Nanobody design against a DUF1573 domain-containing protein

The target is a DUF1573 domain-containing protein from Chryseobacterium sp., possibly a single domain of it: MEAPAAATQEEMVKEAQSNPLTTLALSESNFEFGKVKKGEHVQHVYEVTNTGKNPLIISQVKPGCGCTVPDYTHEPILPGQKGSITLKFDSSNFDGLVNKQAEVYANVEKAPIVITFSADVQPK

The starting nanobody, numbered sequentially along the chain, is: QVQLVETGGGLVQPGGSLRLSCAASGFTFSKNNMGWARQVPGKGLEWVSYILSSGITAYQDSVKGRFTISRDNAKSTVYLQMNSLKPEDTAVYYCATYYSSGDDDDNYESWGQGTQVTVSS

The predicted pose of the binder on its target:
Amino acid sequence: MEAPAAATQEEMVKEAQSNPLTTLALSESNFEFGKVKKGEHVQHVYEVTNTGKNPLIISQVKPGCGCTVPDYTHEPILPGQKGSITLKFDSSNFDGLVNKQAEVYANVEKAPIVITFSADVQPK
Amino acid sequence: QVQLVETGGGLVQPGGSLRLSCAASGFTFSKNNMGWARQVPGKGLEWVSYILSSGITAYQDSVKGRFTISRDNAKSTVYLQMNSLKPEDTAVYYCATYYSSGDDDDNYESWGQGTQVTVSS
């Protein structure tokens, strides 16, 4: 049994778009945590609405660094329904201003969709 | 050739139950997502339930807790168990799949002929 090879962005997009395309709207694409004490774990939930005619399937959420742990609605999101994407940030190894992102892979024309957050990590 | 054949519709009183079946052929059933959609008189087509090849399911809000989608990969069949039926569930029910043929980049949509469900006193 072989260990899975890391997928390229092109492969992740192809996988995501293998389902019939739909459209989505985010409640927001960027969130500002503001001041965060070093060592805190903070999180934000981005609300996703399926605005199209086909089931919306989030195939993966790929964070830009190991400091960010994603979760998301794994069930298909039917037209008009809402799902969520959660990014949890561990500030333990950061100081000052940080900007982080995650790529959302789904069956929409402009995959991946980028969501972001910022924080100002303060001394304990 | 991909074919989807729905069975199990009929006339039922409010509160009753029906089980729809969709026999599939012409594609690798276990690798494809399946869904049930319905055409309610005077309304457009709407997705009722969807099941991924992984077994993960989704339901329209109006049917959650009453309908259960399932699949049997050995029989190449998808089911919709419909309990606590209401008059507003009256519709033609279609099963559907989205299919990619081998190495082709194109995705194909296939729908069955539909089965009538009527919920009336």
């Amino acid at each position: 049994m072989e260990a899975p090879a890391a997928a390229t962005q092109e492969e992740m997009v192809k996988e995501a778009q293998s389902n019939p395309l739909t459209t989505l709207a985010l409640s927001e694409s960027n969130f500002e945590f503001g001041k965060v004490k070093k060592g805190e774990h903070v999180q934000h939930v981005y609300e996703v609405t399926n605005t199209g005619k086909n089931p919306l399937i989030i195939s993966q959420v790929k964070p830009g660094c190991g400091c960010t742990v994603p979760d998301y609605t794994h069930e298909p999101i039917l037209p008009g329904q809402k799902g969520s994407i959660t990014l949890k940030f561990d500030s333990s190894n950061f100081d000052g201003l940080v900007n982080k992102q995650a790529e959302v892979y789904a069956n929409v024309e402009k995959a991946p969709i980028v969501i972001t957050f910022s924080a100002d990590v303060q001394p304990k | 050739q991909v074919q989807l054949v729905e069975t199990g519709g009929g006339l039922v009183q409010p509160g009753g139950s029906l089980r729809l079946s969709c026999a599939a052929s012409g594609f690798t059933f276990s690798k494809n997502n399946m869904g049930w959609a319905r055409q309610v008189p005077g309304k457009g087509l709407e997705w009722v339930s969807y099941i991924l090849s992984s077994g993960i399911t989704a339901y329209q809000d109006s049917v959650k807790g009453r309908f259960t989608i399932s699949r049997d990969n050995a029989k190449s069949t998808v089911y919709l168990q419909m309990n606590s039926l209401k008059p507003e569930d009256t519709a033609v029910y279609y099963c559907a799949t989205y299919y990619s043929s081998g190495d082709d980049d194109d995705n194909y949509e296939s729908w069955g002929q539909g089965t009538q469900v009527t919920v009336s006193s």

All structures and binding outcomes here come from a prediction model, not from measurement.

Round 1 makes two edits, Y to W at position 59 in CDR2 and D to Y at position 105 in CDR3. The predicted effect is strongly negative. In the starting design, the backbone of binder Y59 hydrogen bonds to target Q81, and binder D105 forms a salt bridge with target K14. The variant cannot be placed reliably on the target. Losing the charge or adding bulk could be responsible, but the edits cannot be separated.

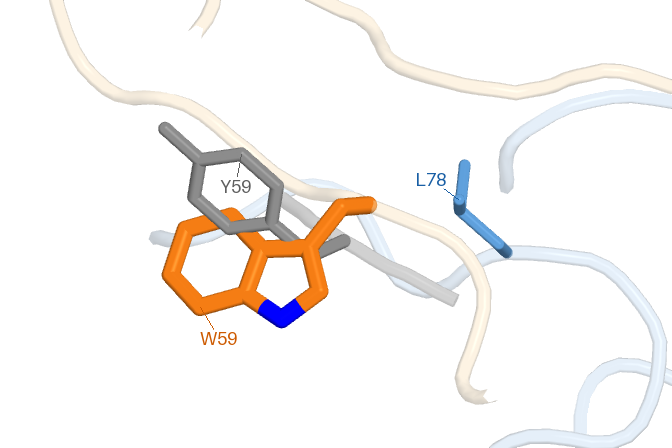
Y to W at position 59 near target L78, with the old side chain gray, the new one orange and target residues blue. The close-ups each come from a single predicted structure, whose polar contacts are dashed; some don't hold up in repeat predictions, and the text doesn't count them.

Round 2 changes L to D at position 52 in CDR2. Computed binding goes down sharply. Binder L52 rests against target P76, whereas the variant has no dependable binding pose. A proline ring offers a carboxylate no hydrogen bond donor, so D probably pays to shed water and gains little in return.

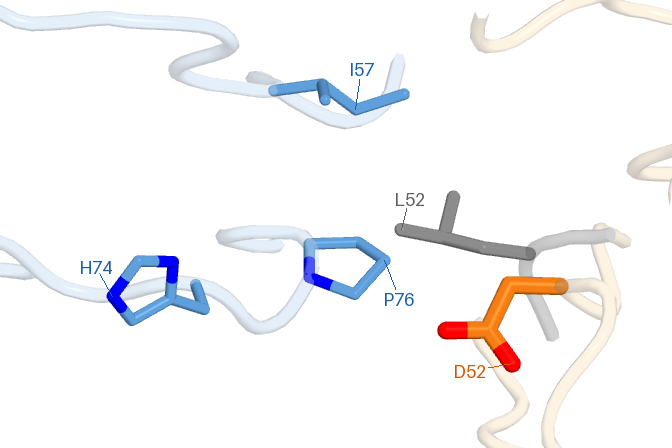
L to D at position 52, with target I57, H74 and P76.

Round 3 changes N to D at position 107 in CDR3. The variant ranks far lower. Binder N107 lies against target S18, and with D the model no longer settles on a complex. The two side chains are nearly the same shape, which suggests that the new charge or the loss of the amide's donor group is the problem.

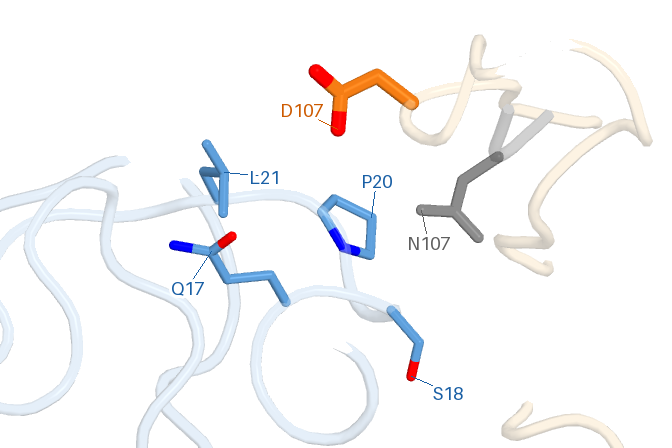
N to D at position 107, overlaid on the earlier pose, with target Q17, S18, P20 and L21.

Round 4 changes D to W at position 105. This is a poorer predicted binder. The salt bridge to target K14 disappears, and the tryptophan finds no lasting contact to replace it. A large hydrophobic ring seems to have little to do here.

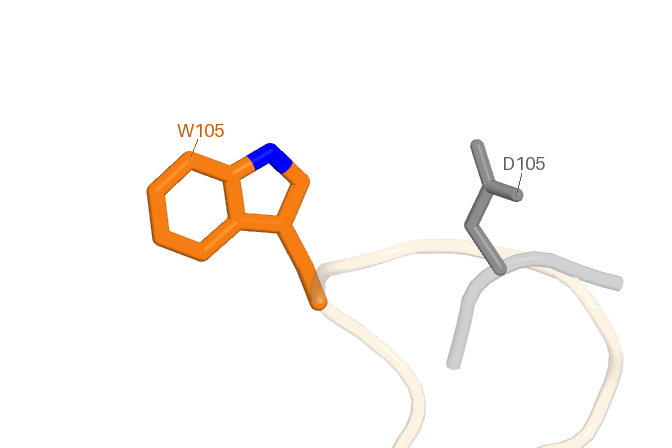
D to W at position 105, with the old binder overlaid on the new pose and no target residue near enough to draw.

Round 5 changes E to Y at position 109 in CDR3. Computed binding goes up, and the variant becomes the incumbent. Binder E109 makes no consistent contact, while Y109 reaches target P20 and N54. Aromatic faces pair well with proline rings, which may explain the gain. The salt bridge from binder D105 to target K14 is lost along the way, so it appears dispensable in this design.

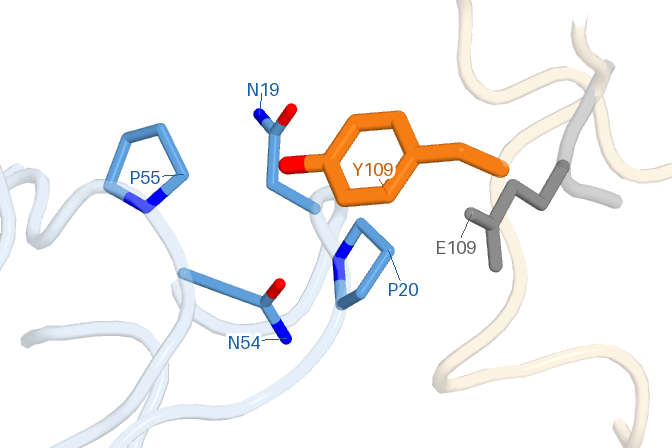
E to Y at position 109, with target N19, P20, N54 and P55.

Round 6 combines A to F at position 58 with Y to N at position 59, both in CDR2. The pair ranks far below the incumbent. Binder A58 sits against target P76 and L78, next to the backbone bond from binder Y59 to target Q81. The variant yields no trustworthy pose. Crowding at position 58 is plausible, though this round alone cannot assign the cause.

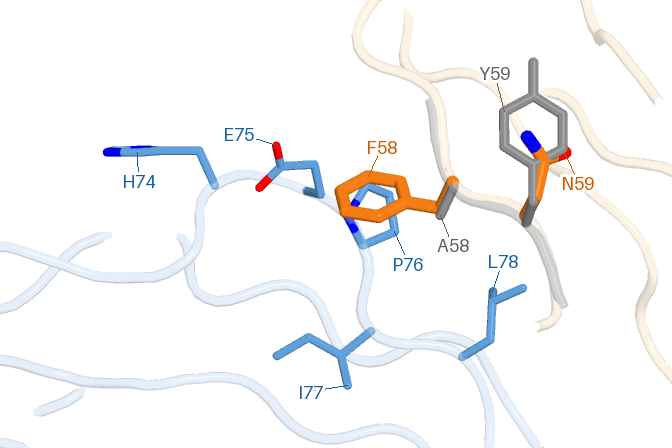
A to F at position 58 and Y to N at position 59, overlaid on the earlier pose, with target H74 through L78.

Round 7 makes the edit Y to N at position 59 alone. Computed binding is essentially unchanged, and the incumbent keeps Y59. The hydrogen bond to target Q81 survives, as is reasonable for a bond made by the binder's backbone, although binder A58 loses touch with target L78. This points to F58 as the likelier problem in round 6.

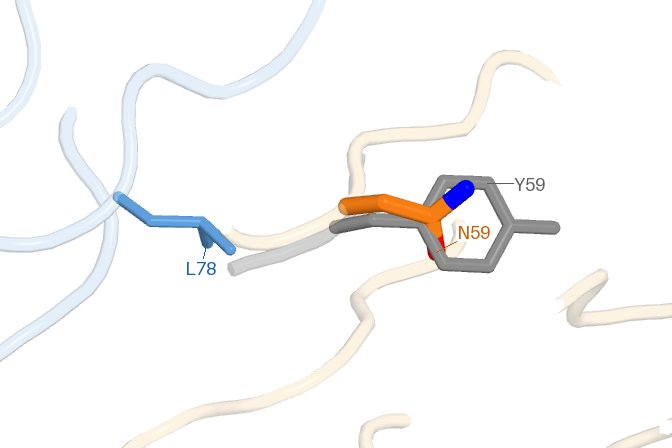
Y to N at position 59, with target L78.

Round 8 changes N to H at position 33 in CDR1. The result is a much poorer predicted binder. Binder N33 hydrogen bonds to target N19, while H33 only leans against it. Framework W47 of the binder gains contact with target L78, which does not compensate. Histidine can form hydrogen bonds, but its larger ring apparently cannot match the amide's geometry.

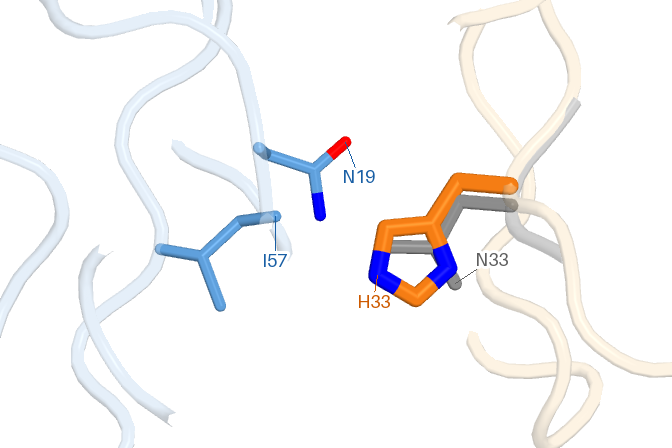
N to H at position 33, with target N19 and I57.

Round 9 changes Y to I at position 109. The predicted effect is negative. Isoleucine keeps the contact with target P20 but loses target N54, while binder Y98 picks up target N19. Hydrophobicity alone seems insufficient, and the reach and flat face of tyrosine probably matter.

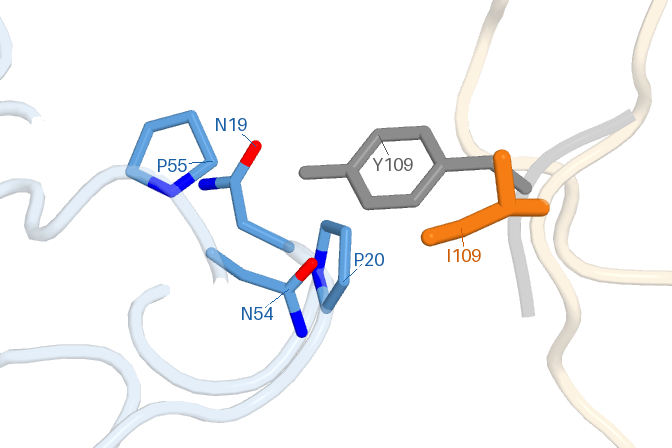
Y to I at position 109, with target N19, P20, N54 and P55.

Round 10 changes Y to R at position 98 in CDR3. The variant ranks higher and takes over as the incumbent. Binder Y98 touches target S18 and P20, and R98 retains only P20. However, binder N107 gains a hydrogen bond to the backbone of target Q17. The benefit may therefore be indirect, with removal of the ring letting CDR3 settle more closely.

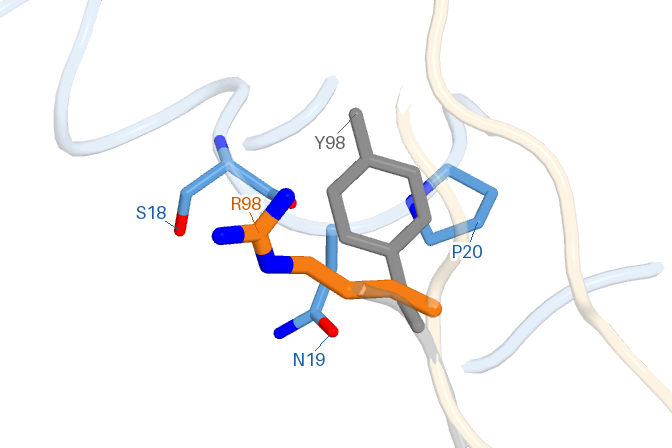
Y to R at position 98, with target S18, N19 and P20.

Round 11 changes N to I at position 33. Computed binding falls steeply. Isoleucine cannot supply the side-chain hydrogen bond that binder N33 makes to target N19, and the variant's placement is unreliable. Together with the histidine result, this suggests a need for a small, correctly positioned polar group.

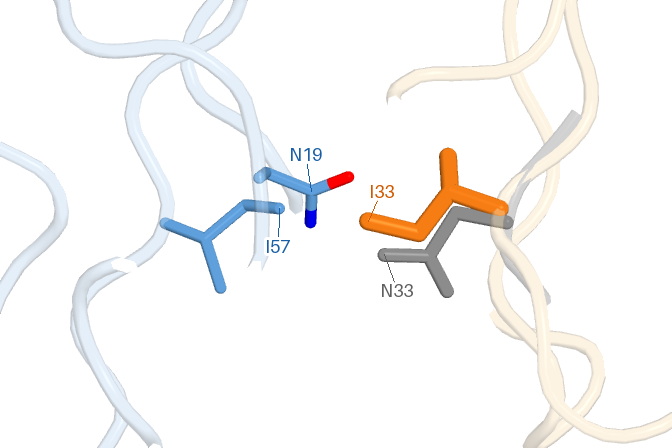
N to I at position 33, overlaid on the earlier pose, with target N19 and I57.

Round 12 pairs Y to T at position 50 with T to W at position 57, both in CDR2. The predicted effect is large and negative. Binder Y50 covers target P55 and P76, while binder T57 only grazes target E75 and P76. No convincing complex emerges for the variant. Stripping a ring from the prolines or adding bulk at the edge could each explain this, and neither edit is tested alone.

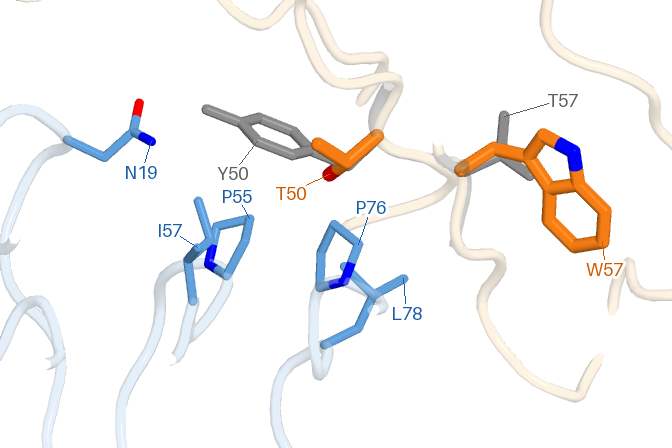
Y to T at position 50 and T to W at position 57, overlaid on the earlier pose, with target N19, P55, I57, P76 and L78.

Round 13 changes L to I at position 52. The variant ranks lower. In the incumbent, binder L52 contacts both target I57 and P76, but I52 keeps only P76. Branching closer to the backbone probably shortens its reach. Shape thus seems to count here, as well as the nonpolar character suggested by round 2.

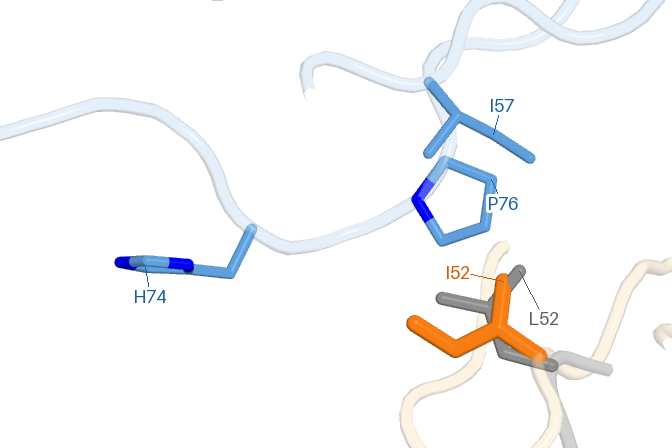
L to I at position 52, with target I57, H74 and P76.

Round 14 makes the edit A to F at position 58 alone. This is a far poorer predicted binder. The methyl group of binder A58 fits against target P76 and L78, and with a phenyl ring the model finds no credible pose. The space is probably too tight, and this edit would be enough to account for round 6.

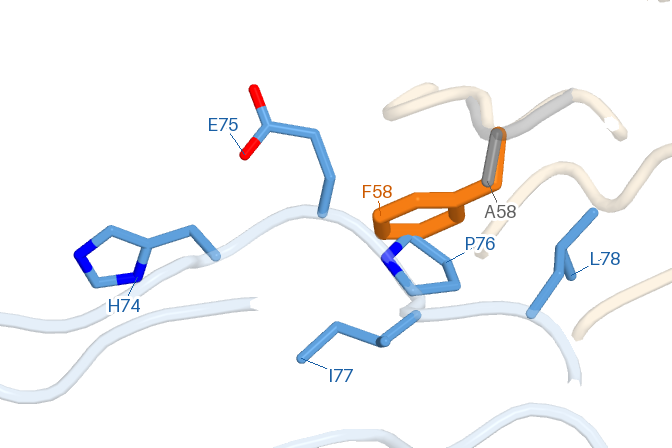
A to F at position 58, overlaid on the earlier pose, with target H74 through L78.

Round 15 combines M to F at position 34 in CDR1 with R to N at position 98. The predicted effect is positive, and both edits enter the incumbent. Neither M34 nor F34 of the binder makes a persistent target contact. Binder N98 gives up the contact R98 has with target P20, but hydrogen bonds to the backbone of target S18 and touches target N19. Binder N107 also gains a bond to the backbone of target N19. Short amides suit exposed backbone, yet F34 could help from within the nanobody, so neither edit can take sole credit.

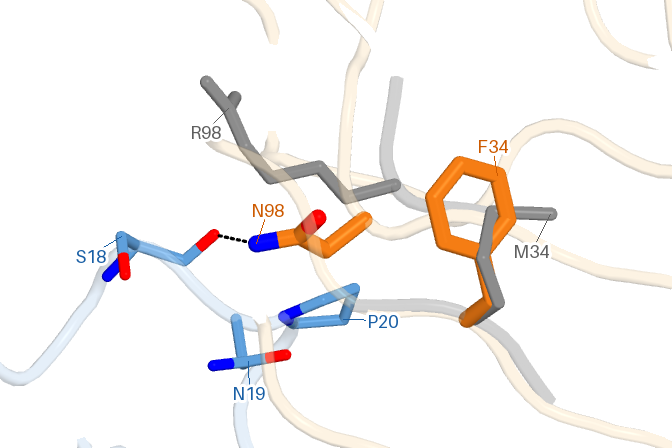
R to N at position 98 and M to F at position 34, with target S18, N19 and P20.

The best design overall is the round 15 variant, which ranks far above the start and has a confidently predicted interface. It carries M to F at position 34, Y to N at position 98 and E to Y at position 109: QVQLVETGGGLVQPGGSLRLSCAASGFTFSKNNFGWARQVPGKGLEWVSYILSSGITAYQDSVKGRFTISRDNAKSTVYLQMNSLKPEDTAVYYCATNYSSGDDDDNYYSWGQGTQVTVSS

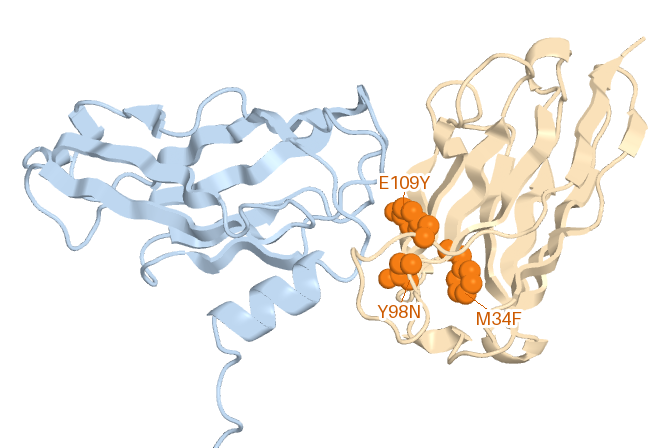
The final complex, with the target pale blue, the binder pale orange and side chains that differ from the start as orange spheres.

Against target Q17 to N19, the predictions favor small, neutral amides. Binder N33 bonds to target N19, binder N98 to the backbone of target S18, and binder N107 to the backbone of target Q17, S18 and N19. Around the target's prolines, they favor rings and well-fitted nonpolar groups: binder Y109 on target P20 and N54, binder L52 on target P76, and a small binder A58 against target P76 and L78. Binder Y50 covers target P55 and P76, and also bonds to target N19 in the final model.

The remaining contacts come from positions with little or no testing. Binder W47 meets target P55, P79 and the backbone of K53, binder I56 meets target H74 and E75, and binder D61 and the backbone at position 59 bond to target Q81. The predictions disfavor an acid at binder position 52 or 107, a large ring at 58, H or I at 33, I at 52 or 109, and W at 105.